# Shaping a minibinder against an actinomycete exoribonuclease

The target is a 3'-5' exoribonuclease from Actinomycetes, possibly just one domain of it: MRYFYDLEFIEDGKTIEVISIGIVGEDGREFYACSTEFDPEAAGPWVRANVLPKLPPPASKSWGSRAAIRDGVYDFLTAAPGDIELWAWVAAYDHVALCQLWGPMTALPRSMPRFTRELKQLWDERGRPHLPPAPADAHDALADARHNLAKYRAIMAA

The starting binder has 83 residues: DLDDLLRYLRGSRIYFRVRSSTSPLAREAAETVERHLRFVEALRDAVEADEDGDSEAMQEAIRRIKDVVMREMRELEREVESQ

Modelled complex:
Amino acid sequence: MRYFYDLEFIEDGKTIEVISIGIVGEDGREFYACSTEFDPEAAGPWVRANVLPKLPPPASKSWGSRAAIRDGVYDFLTAAPGDIELWAWVAAYDHVALCQLWGPMTALPRSMPRFTRELKQLWDERGRPHLPPAPADAHDALADARHNLAKYRAIMAA
Amino acid sequence: DLDDLLRYLRGSRIYFRVRSSTSPLAREAAETVERHLRFVEALRDAVEADEDGDSEAMQEAIRRIKDVVMREMRELEREVESQ
């Protein structure tokens, strides 16, 4: 199954701390979770202004521990048959943060891919076709994951 | 159940902490949520200790509940005396 994802995170030049993750499958299934474990006071001005206001209300079922997010992501990705194929836009930090939900790389399950495919590289290789505009709710992880699927479809249709 | 309540309180803690730098009410709300979390976590541990028949775990959970309640009572007394 082909999946498109995005993370929002706090990054300080040494560590990457997950705030939220959104995943969309080509089969139309969607996954979203946000972490109860990050420190909002560690967020810089850009994250505070653009990411934190978009987090769900307290009543949302999307809040969870890092372990709950890890298990939810694993269950979501493995629910469909076949190999897992991951895609993201400018994916290097997203891939590291996703894998670190399991800890070191050697703890990553065998069913999990060891790399994320880079949408920006595909776009460059295909002559930079027109991409759909950013959503009004950009910097929400699920909205950005949906946008990544839309980018992929636009690239492949060109 | 208690797992749903814990998830709600943990999300609420983040929600109010995010807003605490610009809202004194959000800061107060975050502190209130923290006290509720400590209470509900101890209550869940007491329920689990009862199910397991673990009297030492039960006494520890009760001690944590007492600590949360007494800390809140001292805080309220201090606030009333400052008015």

The site is mostly loop. The binder's first helix lies across the target's Thr36, Phe38, Asp39 and Pro40 on one side and Pro58, Ala59, Lys61 and Trp63 on the other, and also reaches Leu52 on a target helix. All structures and changes in binding here are computed, not measured. Each variant is built on the running best and compared with it.

## The middle of the first helix and the loop beyond

The way I see it, alanine in place of the binder's Gly11 is a predicted gain for binding. Glycine only grazes the target's Thr36, Pro58 and Trp63, whereas alanine rests against Pro58 and Trp63. Its methyl probably fills a small gap, and alanine also favors a helix more than glycine does. This becomes the running best.

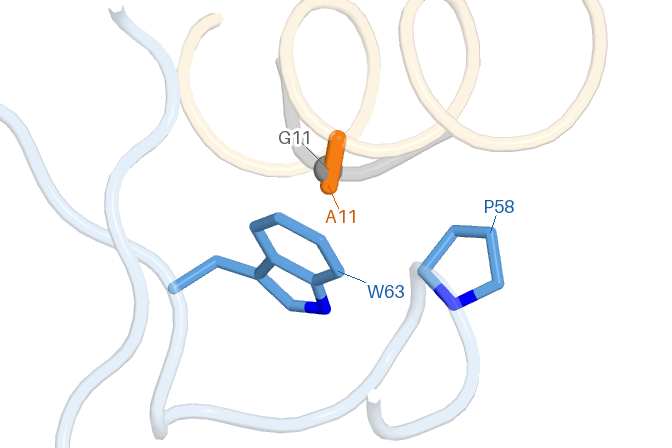
Alanine replacing Gly11 near the target's Pro58 and Trp63, with the old side chain gray, the new one orange and target residues blue. Only one of the repeated predictions is pictured each time, with dashes for its possible hydrogen bonds; the text goes by what most predictions agree on, which may be fewer bonds.

Tryptophan in place of Ala11, together with phenylalanine in place of Ile14, renders the binder far less potent in the prediction. Ala11 sits against the target's Pro58 and Trp63, and Ile14 against Thr36, Phe38, Pro40 and Trp63. With both rings installed, no reliable bound structure emerges. Crowding is plausible, though neither swap can be singled out.

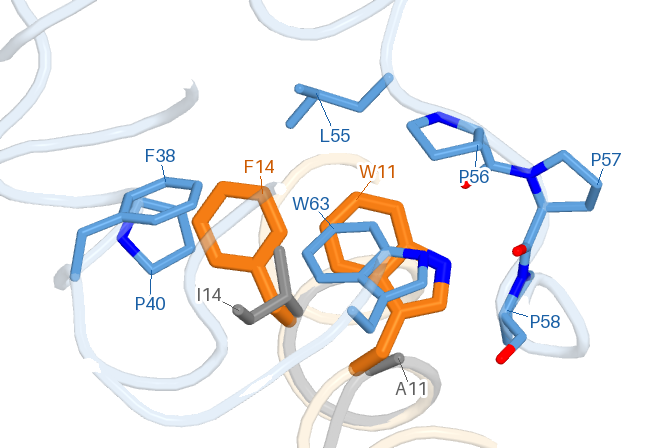
Trp11 and Phe14 laid onto the earlier pose, near the target's Phe38, Pro40, Pro58 and Trp63.

Alanine in place of Thr22: predicted binding holds steady. This binder loop position makes no lasting target contact with either side chain, so Thr22 stays.

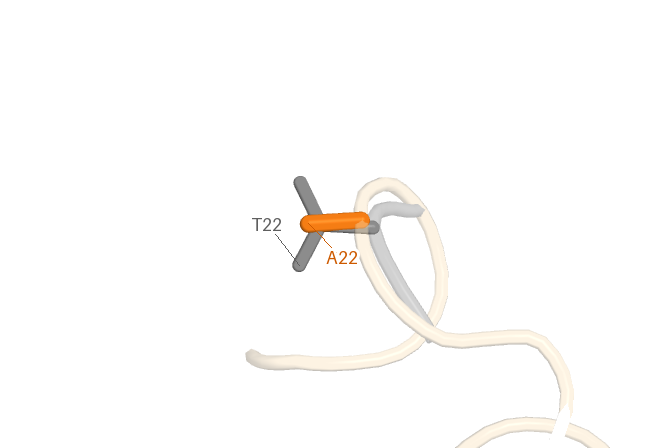
Alanine replacing Thr22, with no target residue close enough to draw.

Per the modelling, lysine in place of Arg17 appears to be neutral. Arginine forms a salt bridge with the target's Asp39 and leans on Pro40, while lysine keeps only the Pro40 contact. The bridge may therefore be worth little. Arg17 remains.

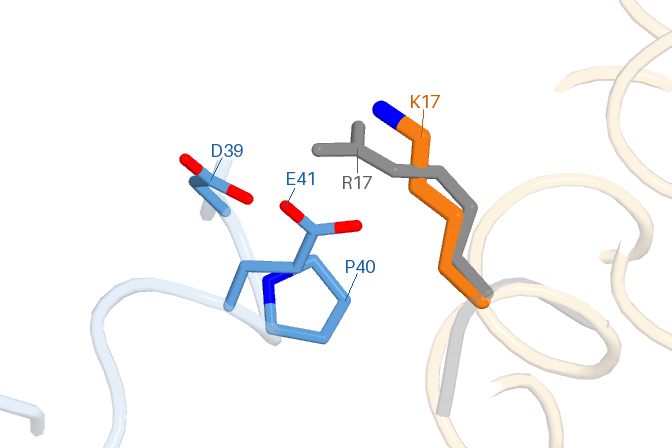
Lysine replacing Arg17 beside the target's Asp39, Pro40 and Glu41.

As I read it, leucine in place of Ala11 with serine in place of Val18 is a large predicted loss. Ala11's contacts with the target's Pro58 and Trp63, and Val18's with Pro40 and Leu52, give way to an uncertain pose. Leucine may be too big, serine too small and polar, or both.

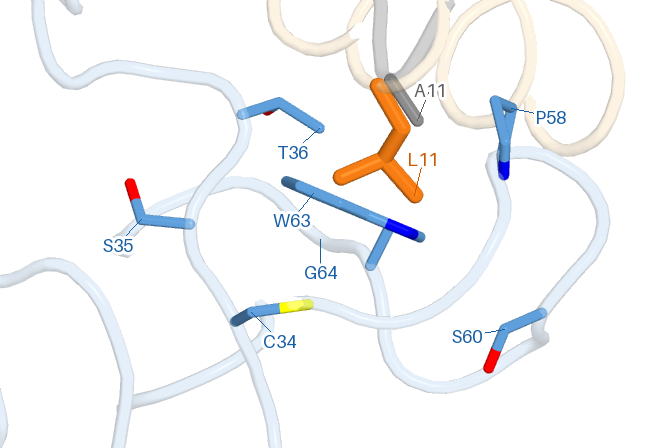
Leu11 laid onto the earlier pose, near the target's Thr36, Pro58 and Trp63.

Glycine in place of Ala11 plus leucine in place of Ile14 leaves the binder much less potent in the model. Both positions normally touch the target's Trp63, but this variant has no dependable pose. The starting design forms an interface with Gly11, so suspicion falls on Leu14. Isoleucine's branch near the backbone may fit this patch in a way leucine cannot copy.

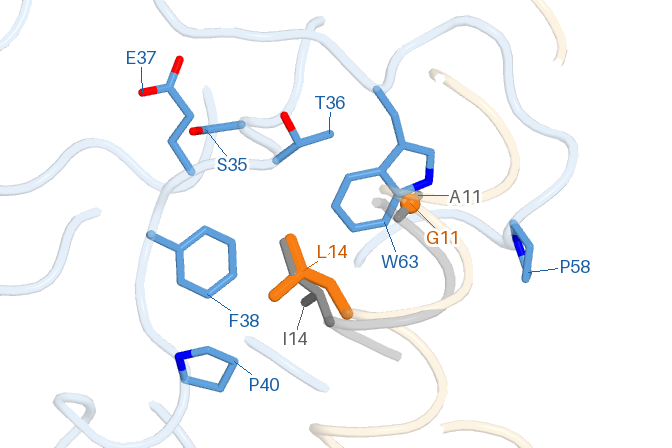
Gly11 and Leu14 near the target's Thr36, Phe38, Pro40, Pro58 and Trp63.

## Along the helix, between the target's Lys61 and Asp39

Histidine in place of Arg7 and phenylalanine in place of Tyr8: predicted binding deteriorates sharply. Arginine lies along the target's Lys61 and Trp63, while histidine merely brushes Trp63. Phe8 keeps tyrosine's contacts with Pro58 and Ala59. The visible loss is at position 7, but the swaps are not separated.

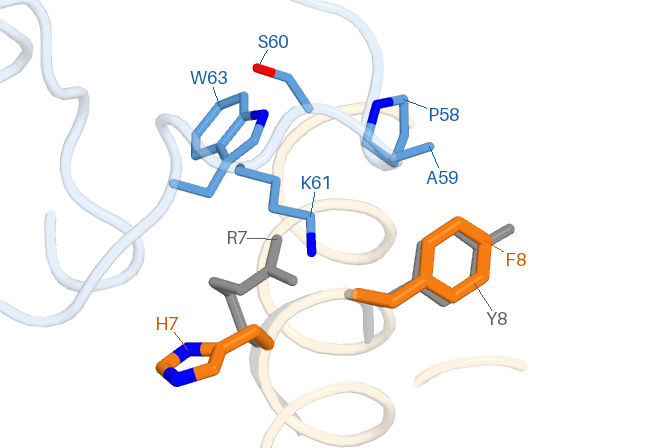
His7 and Phe8 near the target's Pro58, Ala59, Lys61 and Trp63.

In the calculation, alanine in place of Arg7 alone appears to compromise binding. Alanine gives up the target's Lys61 and Trp63 and only skims Thr36. Farther along the binder, Arg17 loses its bridge to Asp39 and Val18 leaves Pro40. Arginine's long side chain seems to contribute more through packing than it costs by sitting near the positive Lys61.

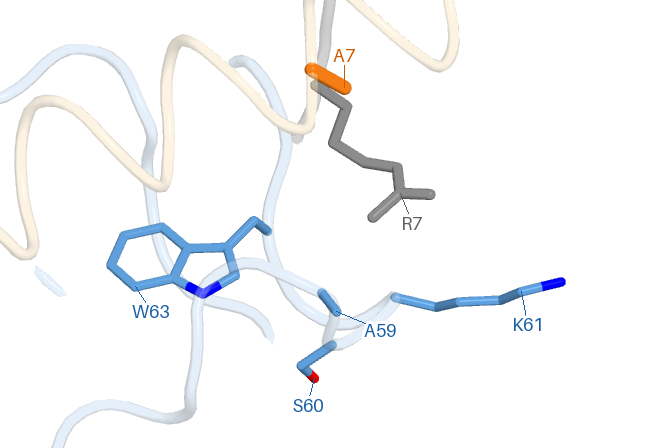
Alanine replacing Arg7 near the target's Lys61 and Trp63.

To my eye, tyrosine in place of Arg17 is a non-event for predicted binding. Tyrosine trades the bridge to the target's Asp39 for contacts with Glu41 and Arg48, including a hydrogen bond to Arg48, and keeps Pro40. The binder's Val18, however, slips off Pro40. Gains and losses may cancel, and the swap is not kept.

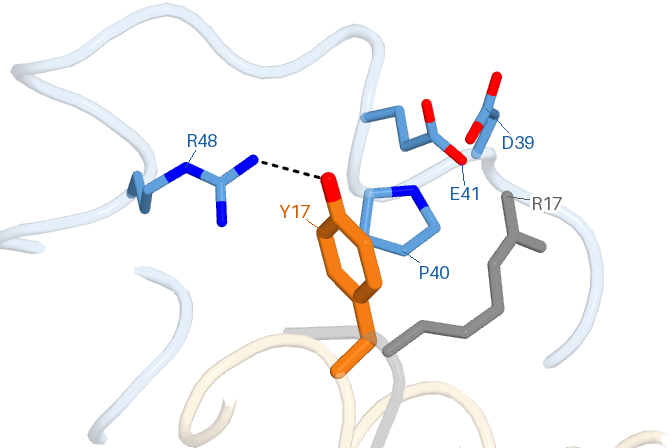
Tyrosine replacing Arg17 near the target's Asp39, Pro40, Glu41 and Arg48.

Glutamate in place of Tyr8 makes the modelled binder neither more nor less potent. It still lies against the target's Pro58 and Ala59, although the binder's Arg17 loses its bridge to Asp39. An aromatic ring seems unnecessary here, perhaps because the carbons nearest the backbone supply enough contact. Tyr8 stays.

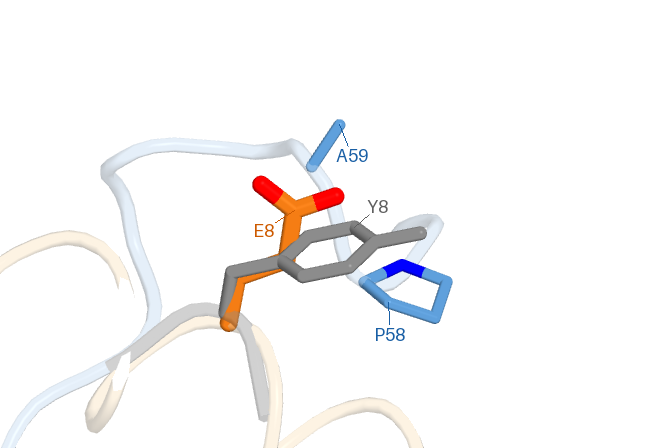
Glutamate replacing Tyr8 beside the target's Pro58 and Ala59.

Lysine in place of Arg7 with isoleucine in place of Tyr8: computed binding falls below the running best. Lysine holds the target's Trp63 but not Lys61, and isoleucine loses Ala59 and scarcely reaches Pro58. The bridge from the binder's Arg17 to Asp39 also goes. Both positions pack less, so either could be responsible.

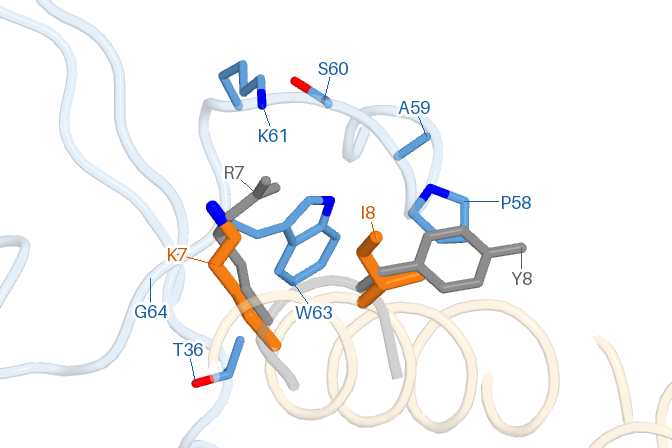
Lys7 and Ile8 near the target's Pro58, Ala59, Lys61 and Trp63.

Going by the prediction, arginine in place of Tyr15 appears to weaken binding. Tyrosine rests on the target's Pro58. Arginine keeps that contact, adds Trp63 and hydrogen-bonds to the backbone of Leu55 and Pro56. These contacts don't explain the loss, though pulling a charged group out of water could cost more than the new bonds repay.

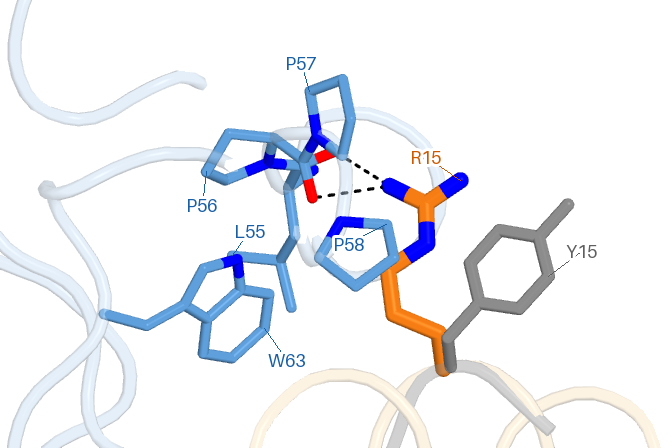
Arginine replacing Tyr15 near the target's Leu55, Pro56, Pro58 and Trp63.

As I see it, asparagine in place of Arg17 makes no real difference to predicted binding. It exchanges the bridge to the target's Asp39 for a hydrogen bond to Glu41 and stays on Pro40, while the binder's Ile14 and Val18 both lose that proline. Position 17 again looks tolerant, and arginine is retained.

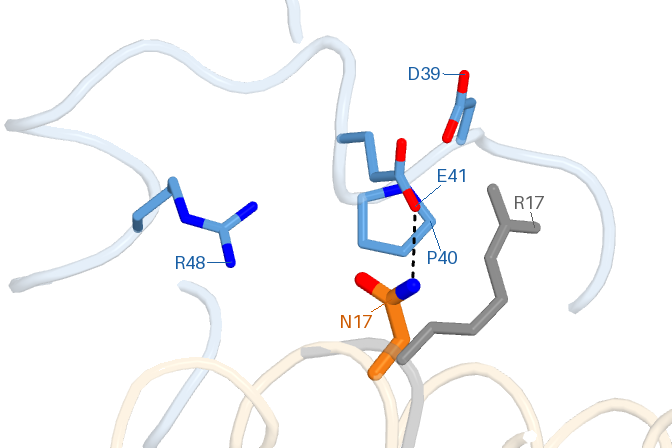
Asparagine replacing Arg17 near the target's Asp39, Pro40 and Glu41.

Glutamate in place of Asp4, with lysine in place of Arg17, leaves the binder's expected potency about the same. Asp4 pairs with the target's Lys61, but Glu4 finds no steady partner, and Lys17 again keeps Pro40 without bridging to Asp39. Neither salt bridge seems essential, perhaps because water competes well for these charges. Neither swap is carried forward.

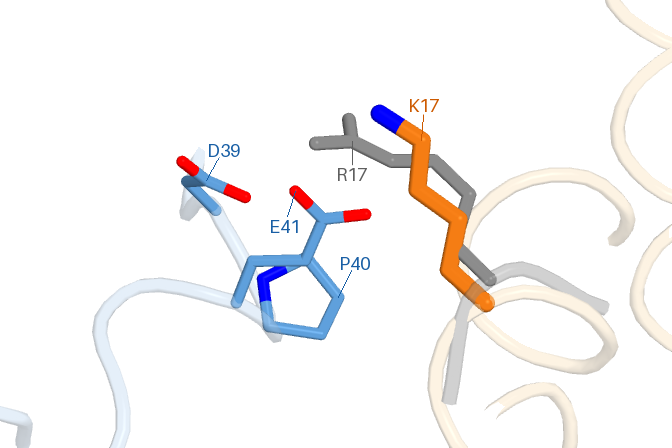
Lysine replacing Arg17 in this paired variant, beside the target's Asp39, Pro40 and Glu41.

## The patch by the target's Leu52 and the surrounding binder surface

Isoleucine in place of Val18 and alanine in place of Gly53: predicted binding improves over the running best. Isoleucine meets the target's Pro40 and Leu52 as valine does, with one more carbon to offer. Binder position 53, in a loop, has no steady target contact before or after, while Glu77 on the binder's third helix now reaches Pro58. Fuller packing or a stiffer loop could be at work, and the pair cannot be untangled. Both swaps enter the running best.

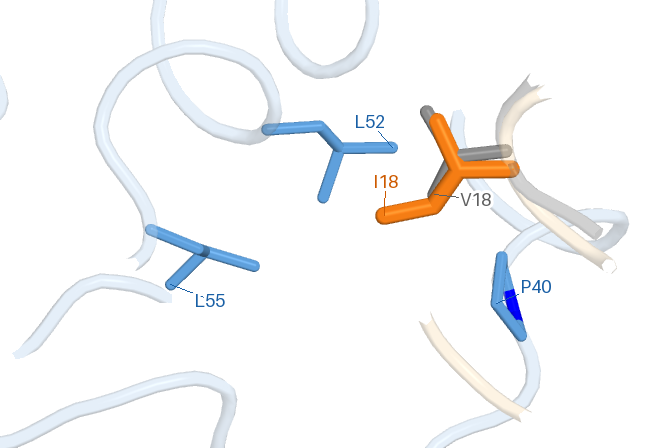
Isoleucine replacing Val18 near the target's Pro40, Leu52 and Leu55.

Per the model, arginine in place of both Ala30 and Glu34 appears to hurt binding. These positions on the binder's second helix have no lasting target contact in either form, so contacts offer no explanation. The added positive charge might unsettle the binder's own fold.

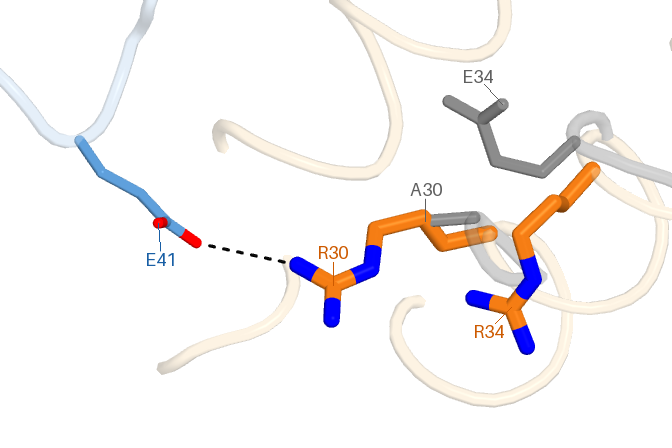
Arg30 and Arg34 on the binder, with the target's Glu41.

My reading is that alanine in place of Ser20 is neutral for predicted binding. Although it belongs to the binder's first helix, neither side chain holds a contact with the target. Ser20 stays.

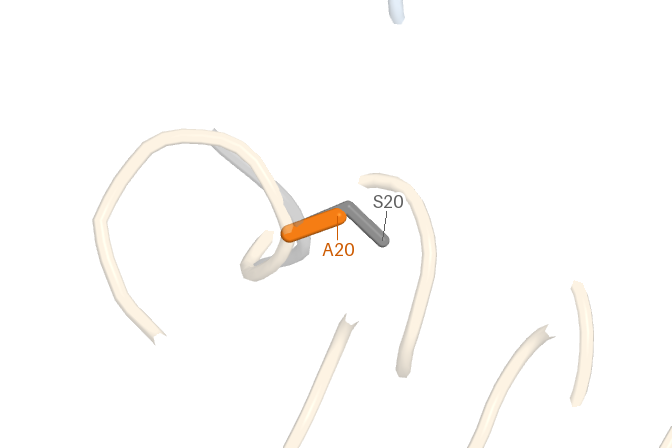
Alanine replacing Ser20, with no target residue near enough to show.

## The assembled interface

The best design overall carries Ala11, Ile18 and Ala53: DLDDLLRYLRASRIYFRIRSSTSPLAREAAETVERHLRFVEALRDAVEADEDADSEAMQEAIRRIKDVVMREMRELEREVESQ

It is predicted to bind far better than the starting design, and its interface is modelled with confidence.

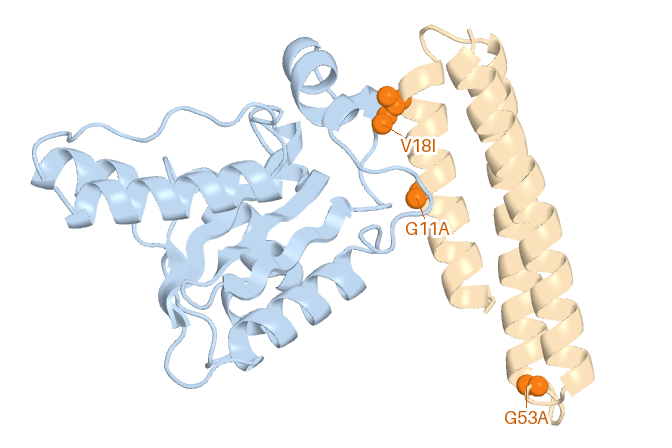
The whole final complex, with the target pale blue, the binder pale orange and side chains that differ from the start as orange spheres.

The predictions favor a helix with a closely fitted, nonpolar face. Binder position 11 suits a small alanine against the target's Pro58 and Trp63. Position 14 suits isoleucine among Thr36, Phe38, Pro40 and Trp63. Position 18 suits a branched hydrophobic residue against Pro40 and Leu52, with isoleucine favored in the company of Ala53.

Around that core, they favor the binder's long Arg7 across the target's Lys61 and Trp63, and Tyr15 on Pro58. The binder's Arg10 and Glu77 also touch the target, but neither is varied. Position 17 accepts arginine, lysine, tyrosine or asparagine, and position 8 accepts tyrosine or glutamate.

The predictions argue against shortening Arg7, putting arginine at 15, or placing arginines at both 30 and 34. Bulk at 11 and replacements for Ile14 look risky, though they appear only in paired swaps. On this target, snug packing against the prolines and Trp63 seems to count for more than salt bridges or extra hydrogen bonds.